The starting design is an 88-residue helical minibinder set against the ATP-cone domain of the transcriptional repressor NrdR from Gloeobacter violaceus. Every structure and binding outcome described here is computed rather than measured.

Target sequence: TVVIKRNGRREAFDRSKVLRGVMIACEKTDVPAELIEQLVDDLQAELQQRSSREVTSAEIGEMVLALLKPLNEVAYVRFASVYRKFKGVAD

Starting design: SNMTMKEKAEKARIMARLRVYGAIEFGFDGKDLLPALEHVMGIVDLDDQELYDIAEEYKNTSDTEERKKILYKLQDVLLKRIDEKDAQ

Co-folded model of the target and the binder:
């Protein structure tokens, strides 16, 4: 799967990068590490089931938010504040 | 609600790392880091000229790998300043 970054750059999907971001968002919450790993596995499985081999970083951000929302509200708000505030904004 | 400085510093550290992560991995902050930087600094009432200078360096740099280095530099300095504030 290829990730199309906001600036147009293309790079291979790397689950460890997503994992790192989710781990930061979940810091000092009650979310156990096993659920964080499950979230990232679920996201990766979703990407592998798609007919397209391309995904935007924005789509990955939305997938992370959708999975975080039922998991922990604090982690969701943290991630959303970084992701959605700057979505589509030029600087 | 009134947060302690320890609680503020912990929040600021988390947000600092997450914003740098977002900038590197998703390009969320665009060319100008100042709004994101001021948000994090505001959590702990921090005002530091080196941080503003680094944000200006970022704004004036277009090379992707150099911008990544500047982001890591910003993160390191910001976390250090937050730790110093927490120790007061």
């Amino acid at each position: 799967t290829v990730v199309i970054k906001r600036n147009g750059r293309r790079e291979a999907f790397d689950r460890s990068k997503v994992l790192r971001g989710v781990m930061i968002a979940c810091e000092k919450t009650d979310v156990p590490a096993e659920l964080i790993e499950q979230l990232v596995d679920d996201l990766q499985a979703e990407l592998q089931q798609r007919s397209s081999r391309e995904v935007t970083s924005a789509e990955i951000g939305e997938m992370v938010l959708a999975l975080l929302k039922p998991l922990n509200e604090v982690a969701y708000v943290r991630f959303a504040s970084v992701y959605r505030k700057f979505k589509g904004v030029a600087d | 609600s009134n947060m302690t400085m320890k609680e503020k510093a912990e929040k600021a550290r988390i947000m600092a790392r997450l914003r740098v992560y977002g900038a590197i991995e998703f390009g969320f902050d665009g060319k100008d880091l100042l709004p994101a930087l001021e948000h994090v600094m505001g959590i702990v009432d921090l005002d530091d000229q080196e941080l503003y200078d680094i944000a200006e360096e970022y704004k004036n740099t277009s090379d992707t790998e150099e911008r990544k280095k500047i982001l890591y530099k910003l993160q390191d300095v910001l976390l250090k300043r937050i730790d110093e504030k927490d120790a007061q």

The binder's first helix makes most of the contacts, laying I14, L18 and Y21 across a largely nonpolar patch that includes target G21, I24, A25, F79 and V82. On either side, binder R17 pairs with target E27, and binder E25 with target K5 and K17. The following loop meets target R6, and the second helix touches target F86. Each variant is built on and compared with the reference, the best design so far, which is initially the starting design.

## Variant 1: Y21→E

Binder Y21 lies against target K17 and G21 and hydrogen-bonds to the K17 backbone. In the prediction, Y21→E appears to impair binding severely. The variant has no reliable pose, but a charged glutamate is probably a poor cover for the surface that glycine, having no side chain, leaves open.

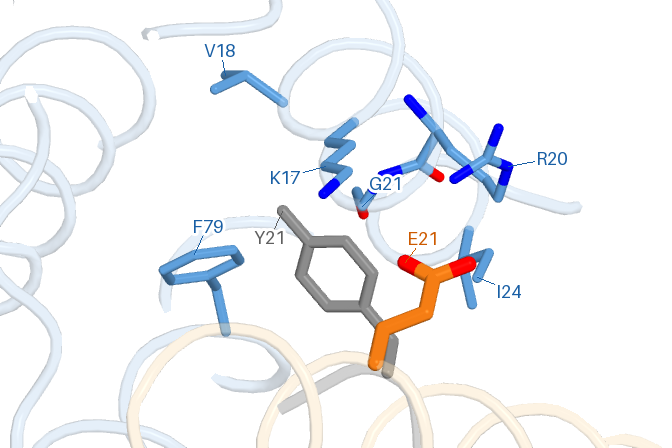
Y21→E overlaid on the reference pose near target K17, G21 and F79, with the old side chain gray, the new one orange and target residues blue. Each close-up shows one of several predicted models, with close polar atoms joined by dashes; the text follows the consensus of the predictions, so the two can differ.

## Variant 2: F26→I and D32→N

Binder F26, ending the first helix, rests on target S57 and I60, while D32 in the second has no steady partner. Relative to the reference, these swaps make a far poorer predicted binder. Its placement is uncertain. Losing the aromatic ring is the likelier cause, although the two swaps are not separated.

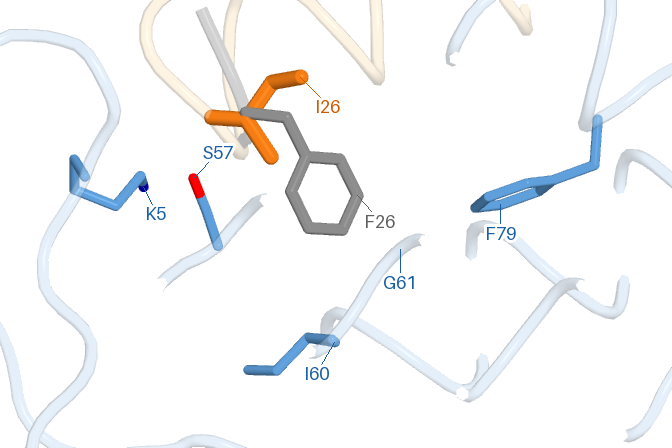
F26→I overlaid on the reference pose beside target S57, I60 and F79.

## Variant 3: E25→D and D29→L

Binder E25 forms salt bridges with target K5 and K17, and loop residue D29 grazes target R6 and F86. If both swaps are made, binding is expected to be poorer. No dependable pose emerges. Aspartate keeps the charge but may be too short to reach the lysines, and the new leucine could also contribute.

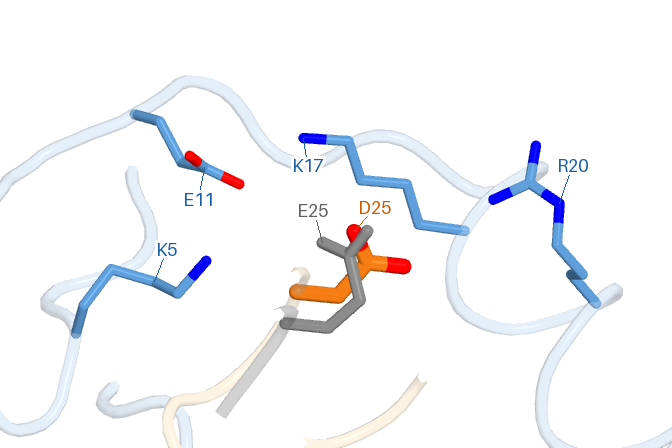
E25→D overlaid on the reference pose among target K5, E11, K17 and R20.

## Variant 4: L18→F and D29→K

Binder L18 nestles among target I24, A25, R78, F79 and V82, whereas binder D29 is peripheral. The predicted affinity of this variant comes out behind the reference. Its contacts cannot be read with confidence. Phenylalanine may crowd the patch, or lysine may be repelled by target R6.

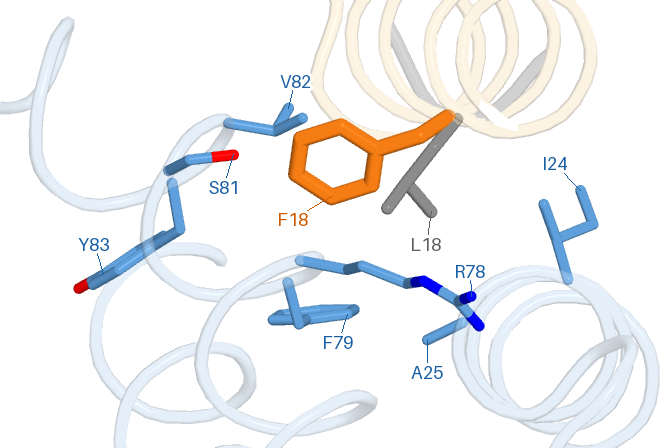
L18→F overlaid on the reference pose against target I24, A25, R78, F79 and V82.

## Variant 5: I14→V

Binder I14 leans on target E27 and R78. Taken alone, I14→V may well loosen binding, according to the prediction. The pose is unsettled, but valine is one carbon smaller and plausibly covers less of the nonpolar stems of those charged residues.

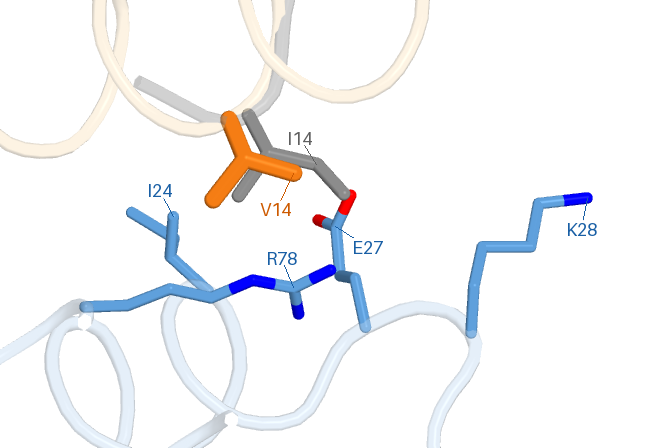
I14→V beside target I24, E27, K28 and R78.

## Variant 6: Y21→I

This swap puts a branched hydrocarbon where the binder's tyrosine meets target K17 and G21. Y21→I appears to impair modelled binding greatly. There is no trustworthy pose, though the result suggests that hydrophobicity cannot replace the reach and flat face of a ring.

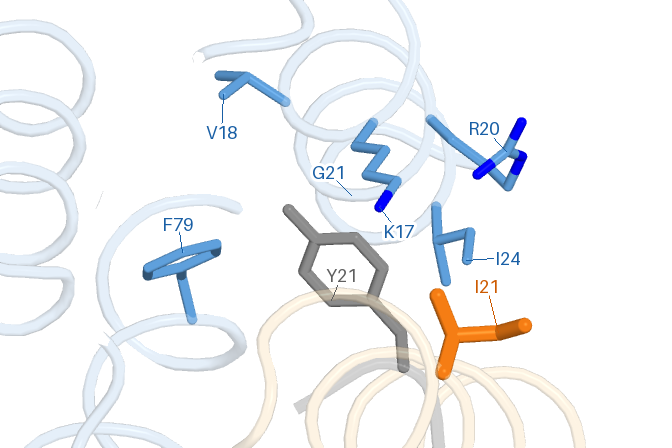
Y21→I overlaid on the reference pose near target K17, G21 and I24.

## Variant 7: Y21→I and F26→M

Two binder rings change: Y21, over target K17 and G21, and F26, on target S57 and I60. Relative to the reference, the pair makes a much poorer predicted binder, with no settled placement. Since Y21→I is very costly by itself, this says little about methionine.

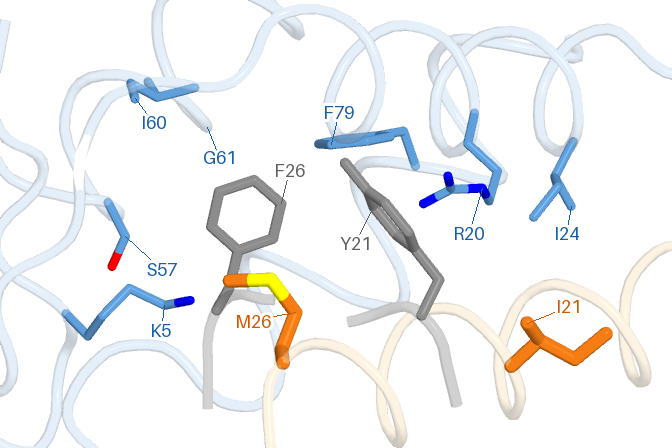
Y21→I and F26→M overlaid on the reference pose near target R20, I24, S57 and I60.

## Variant 8: Y21→W

Here the binder's tyrosine on target K17 and G21 becomes the larger tryptophan. With this swap, predicted binding is far better, and the variant becomes the reference.

W21 keeps both contacts and the hydrogen bond to the target K17 backbone, while also reaching target R20 and F79. Binder L18 gains target G21, and binder E25 loses both its salt bridge to target K5 and its proximity to the like-charged target E11. The indole probably suits this site because it offers a broader flat surface and still carries a hydrogen-bond donor.

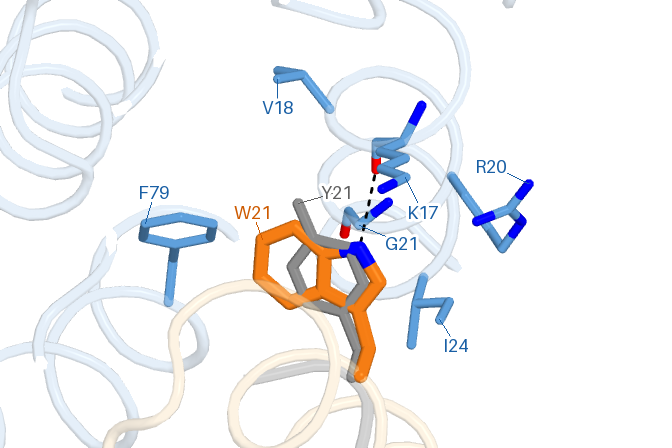
Y21→W among target K17, R20, G21 and F79.

## Variant 9: R17→A

Binder R17 lies along target I24 and forms a salt bridge with target E27. The computed affinity of R17→A comes out behind the reference. Alanine only brushes I24, while binder L79 now meets that residue and binder D83 approaches the like-charged target E27. Arginine likely supplies both packing and charge balance.

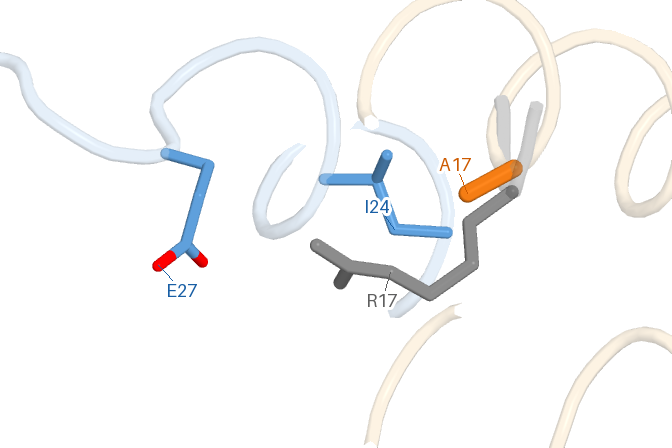
R17→A beside target I24 and E27.

## Variant 10: G27→E and E57→D

Binder G27, in the loop after the first helix, lightly touches target R6 and F86. Binder E57, in the third helix, has no steady contact. This variant is predicted to bind far less tightly than the reference. Its pose is unclear, but the loop may need glycine's small size or backbone freedom. An effect of E57→D cannot be excluded.

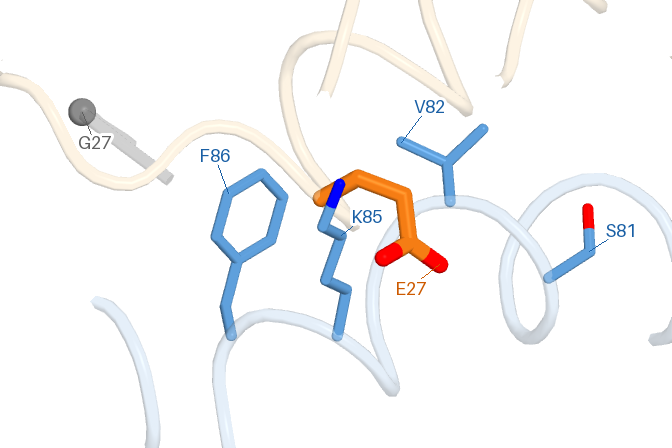
G27→E overlaid on the reference pose near target V82, K85 and F86.

## Variant 11: E10→Y

In the reference, binder E10 in the first helix contacts target K28 and forms a salt bridge with it. E10→Y appears to impair predicted binding. Tyrosine still touches K28, and binder A36 gains contact with target F86, but these presumably do not repay the lost charge pairing.

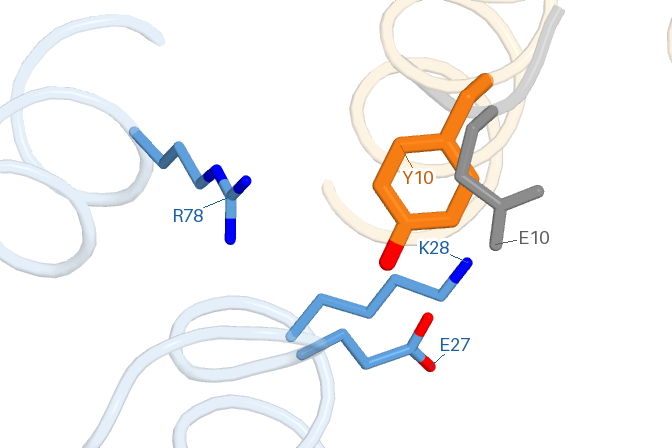
E10→Y near target E27, K28 and R78.

## Variant 12: L18→Y

Binder L18 now sits among target G21, I24, A25, R78 and V82. Relative to the reference, L18→Y is predicted to make a far poorer binder. No convincing pose results. A rigid ring with a polar tip is probably too much for a space that fits leucine.

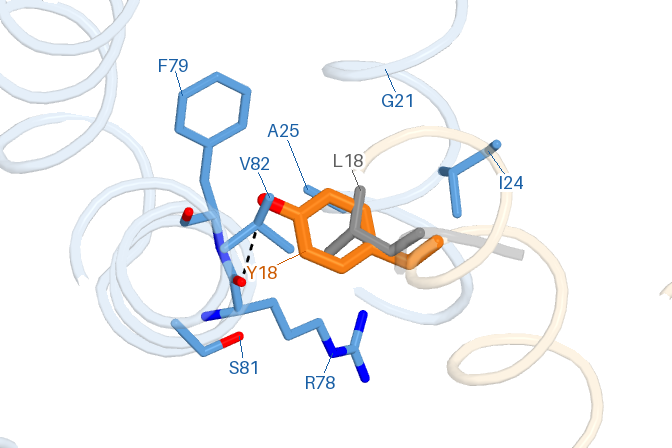
L18→Y among target G21, I24, A25, R78 and V82.

## Variant 13: W21→N

Binder W21 covers target K17, R20, G21 and F79 and hydrogen-bonds to the K17 backbone. If W21→N is made, binding is expected to be much poorer. The binder cannot be placed reliably. Asparagine can also donate a hydrogen bond, so that ability seems insufficient without the aromatic surface.

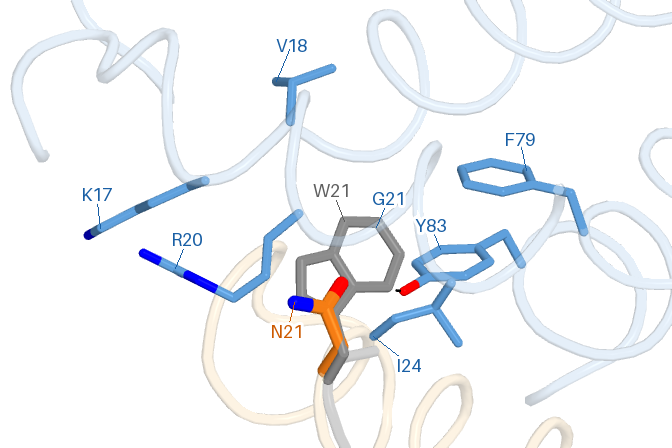
W21→N near target K17, R20, G21 and F79.

## Variant 14: G27→E and T64→D

Binder G27 skims target R6 and F86, and T64 in the binder's fourth helix hydrogen-bonds to target R9. This variant's modelled affinity comes out far behind the reference.

The new glutamate rests on target F86, the aspartate has no steady partner, and the pose shifts. Binder R13 pairs with target E27 and binder I14 meets target K28, but binder E25 loses its salt bridge to target K17 and binder F28 leaves target F86. Both variants carrying G27→E fare badly, which casts suspicion on it, although neither isolates it.

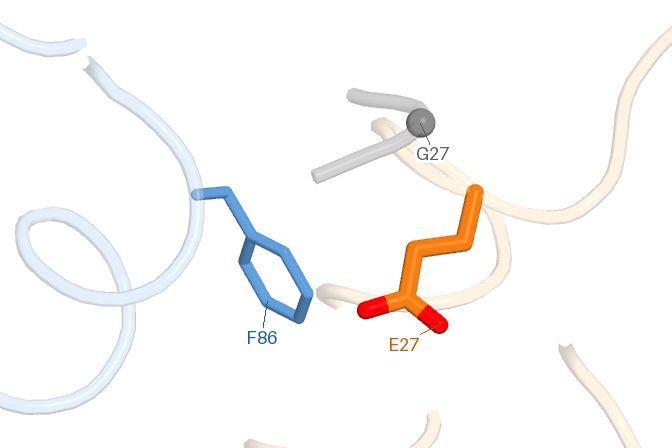
G27→E beside target F86.

## Variant 15: I14→F and W21→V

Binder I14 touches target I24, E27 and R78, while binder W21 spans the surface around target G21. Together, these swaps are predicted to weaken binding greatly, and they leave the pose undetermined. Given the other results at position 21, removing the indole could be explanation enough, so the effect of I14→F remains unknown.

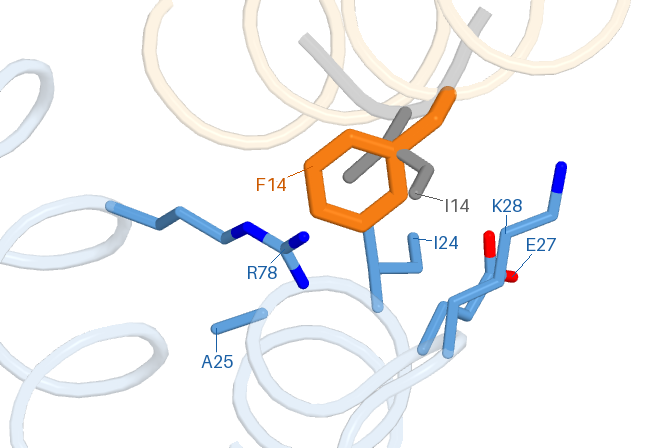
I14→F near target I24, E27, K28 and R78.

## Variant 16: L18→R

This swap introduces a charge where binder L18 meets target G21, I24, A25, R78 and V82. L18→R appears to impair computed binding severely. Without a firm pose the reason is conjecture, but burying a positive charge in a nonpolar patch beside target R78 should be costly.

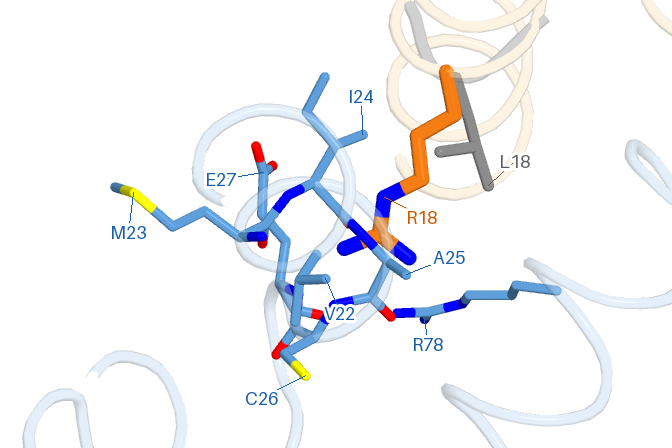
L18→R overlaid on the reference pose near target I24, A25 and R78.

## Variant 17: E25→I

In the reference, binder E25 forms salt bridges with target K17 and R20, and its backbone hydrogen-bonds to target K5. E25→I makes a far poorer predicted binder. Isoleucine still lies against K17 and R20, but those polar bonds are gone, suggesting that this basic cluster needs an acidic partner.

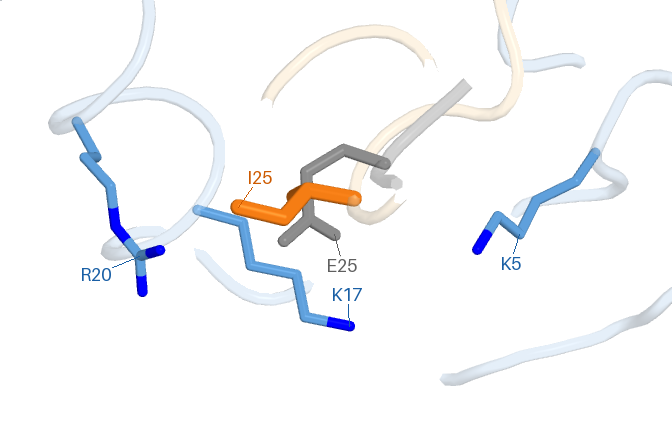
E25→I among target K5, K17 and R20.

## Variant 18: P35→E

Binder P35, in the second helix, makes only glancing contact with target K85. If P35→E is made, binding is expected to be far better, and this swap joins W21 in the reference.

E35 itself merely grazes target K87. Elsewhere, binder R19 gains a hydrogen bond to target S81, and binder E25 trades its salt bridge with target K17 for one with K5, coming near target E11. The direct contact does not explain so large a gain. Removing proline may steady the helix, and a negative charge may suit the lysine-rich target loop.

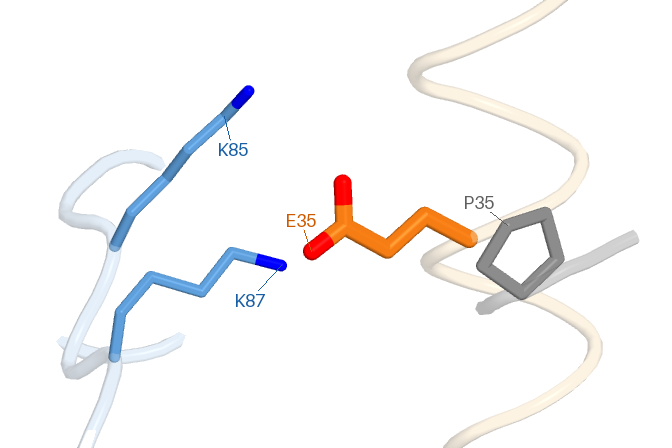
P35→E near target K85 and K87.

## Variant 19: R19→M and D32→E

Binder R19, in the first helix, hydrogen-bonds to target S81 and its backbone, and binder D32 now pairs with target R6. The predicted affinity of this variant comes out ahead of the reference, so both swaps are kept.

M19 gives up those hydrogen bonds to lie against target F86, while E32 keeps the R6 salt bridge and reaches target K85. Binder M15 also gains target F86, binder F26 gains target F79, and the binder G27 backbone bonds to target R6. Better nonpolar cover of F86 and less positive charge near a basic loop may both help, but neither swap can be credited separately.

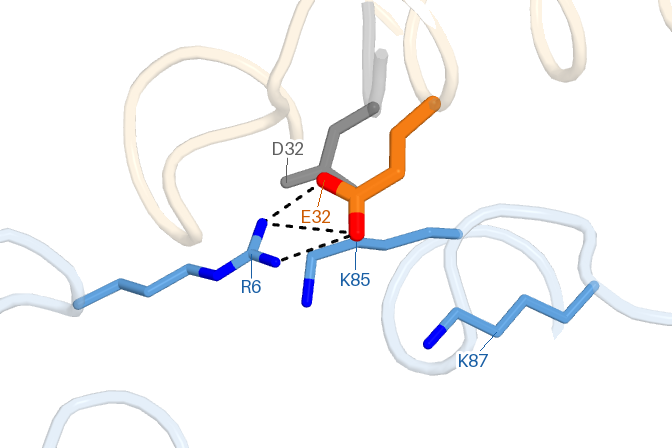
D32→E near target R6, K85 and K87.

## What the target wants

The best design overall carries Y21→W, P35→E, R19→M and D32→E, and is predicted to bind far better than the start, with a confidently modelled interface.

Final design: SNMTMKEKAEKARIMARLMVWGAIEFGFDGKELLEALEHVMGIVDLDDQELYDIAEEYKNTSDTEERKKILYKLQDVLLKRIDEKDAQ

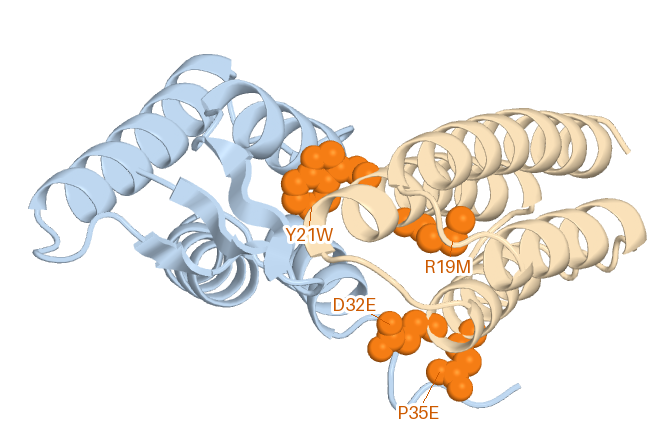
The whole final complex, with the target pale blue, the binder pale orange and side chains that differ from the start shown as orange spheres.

The predictions favor a closely fitted nonpolar core on the binder's first helix. Position 21 wants a broad aromatic side chain that covers target G21 and donates a hydrogen bond to the target K17 backbone, with tryptophan the best of those tried. Leucine is preferred at binder position 18, and isoleucine over valine at 14.

Around that core, they favor complementary charges: binder R17 for target E27, binder E25 for the basic cluster of target K5, K17 and R20, and binder E10 near target K28. Glutamate is strongly preferred to proline at binder position 35. Evidence from paired swaps also supports binder M19 against target F86 and binder E32 against target R6, along with keeping binder F26 and G27.

They disfavor smaller, nonaromatic residues at binder position 21, rings or a positive charge at 18, and removal of the charges at 10, 17 or 25. Glutamate at binder position 27 is probably best avoided too.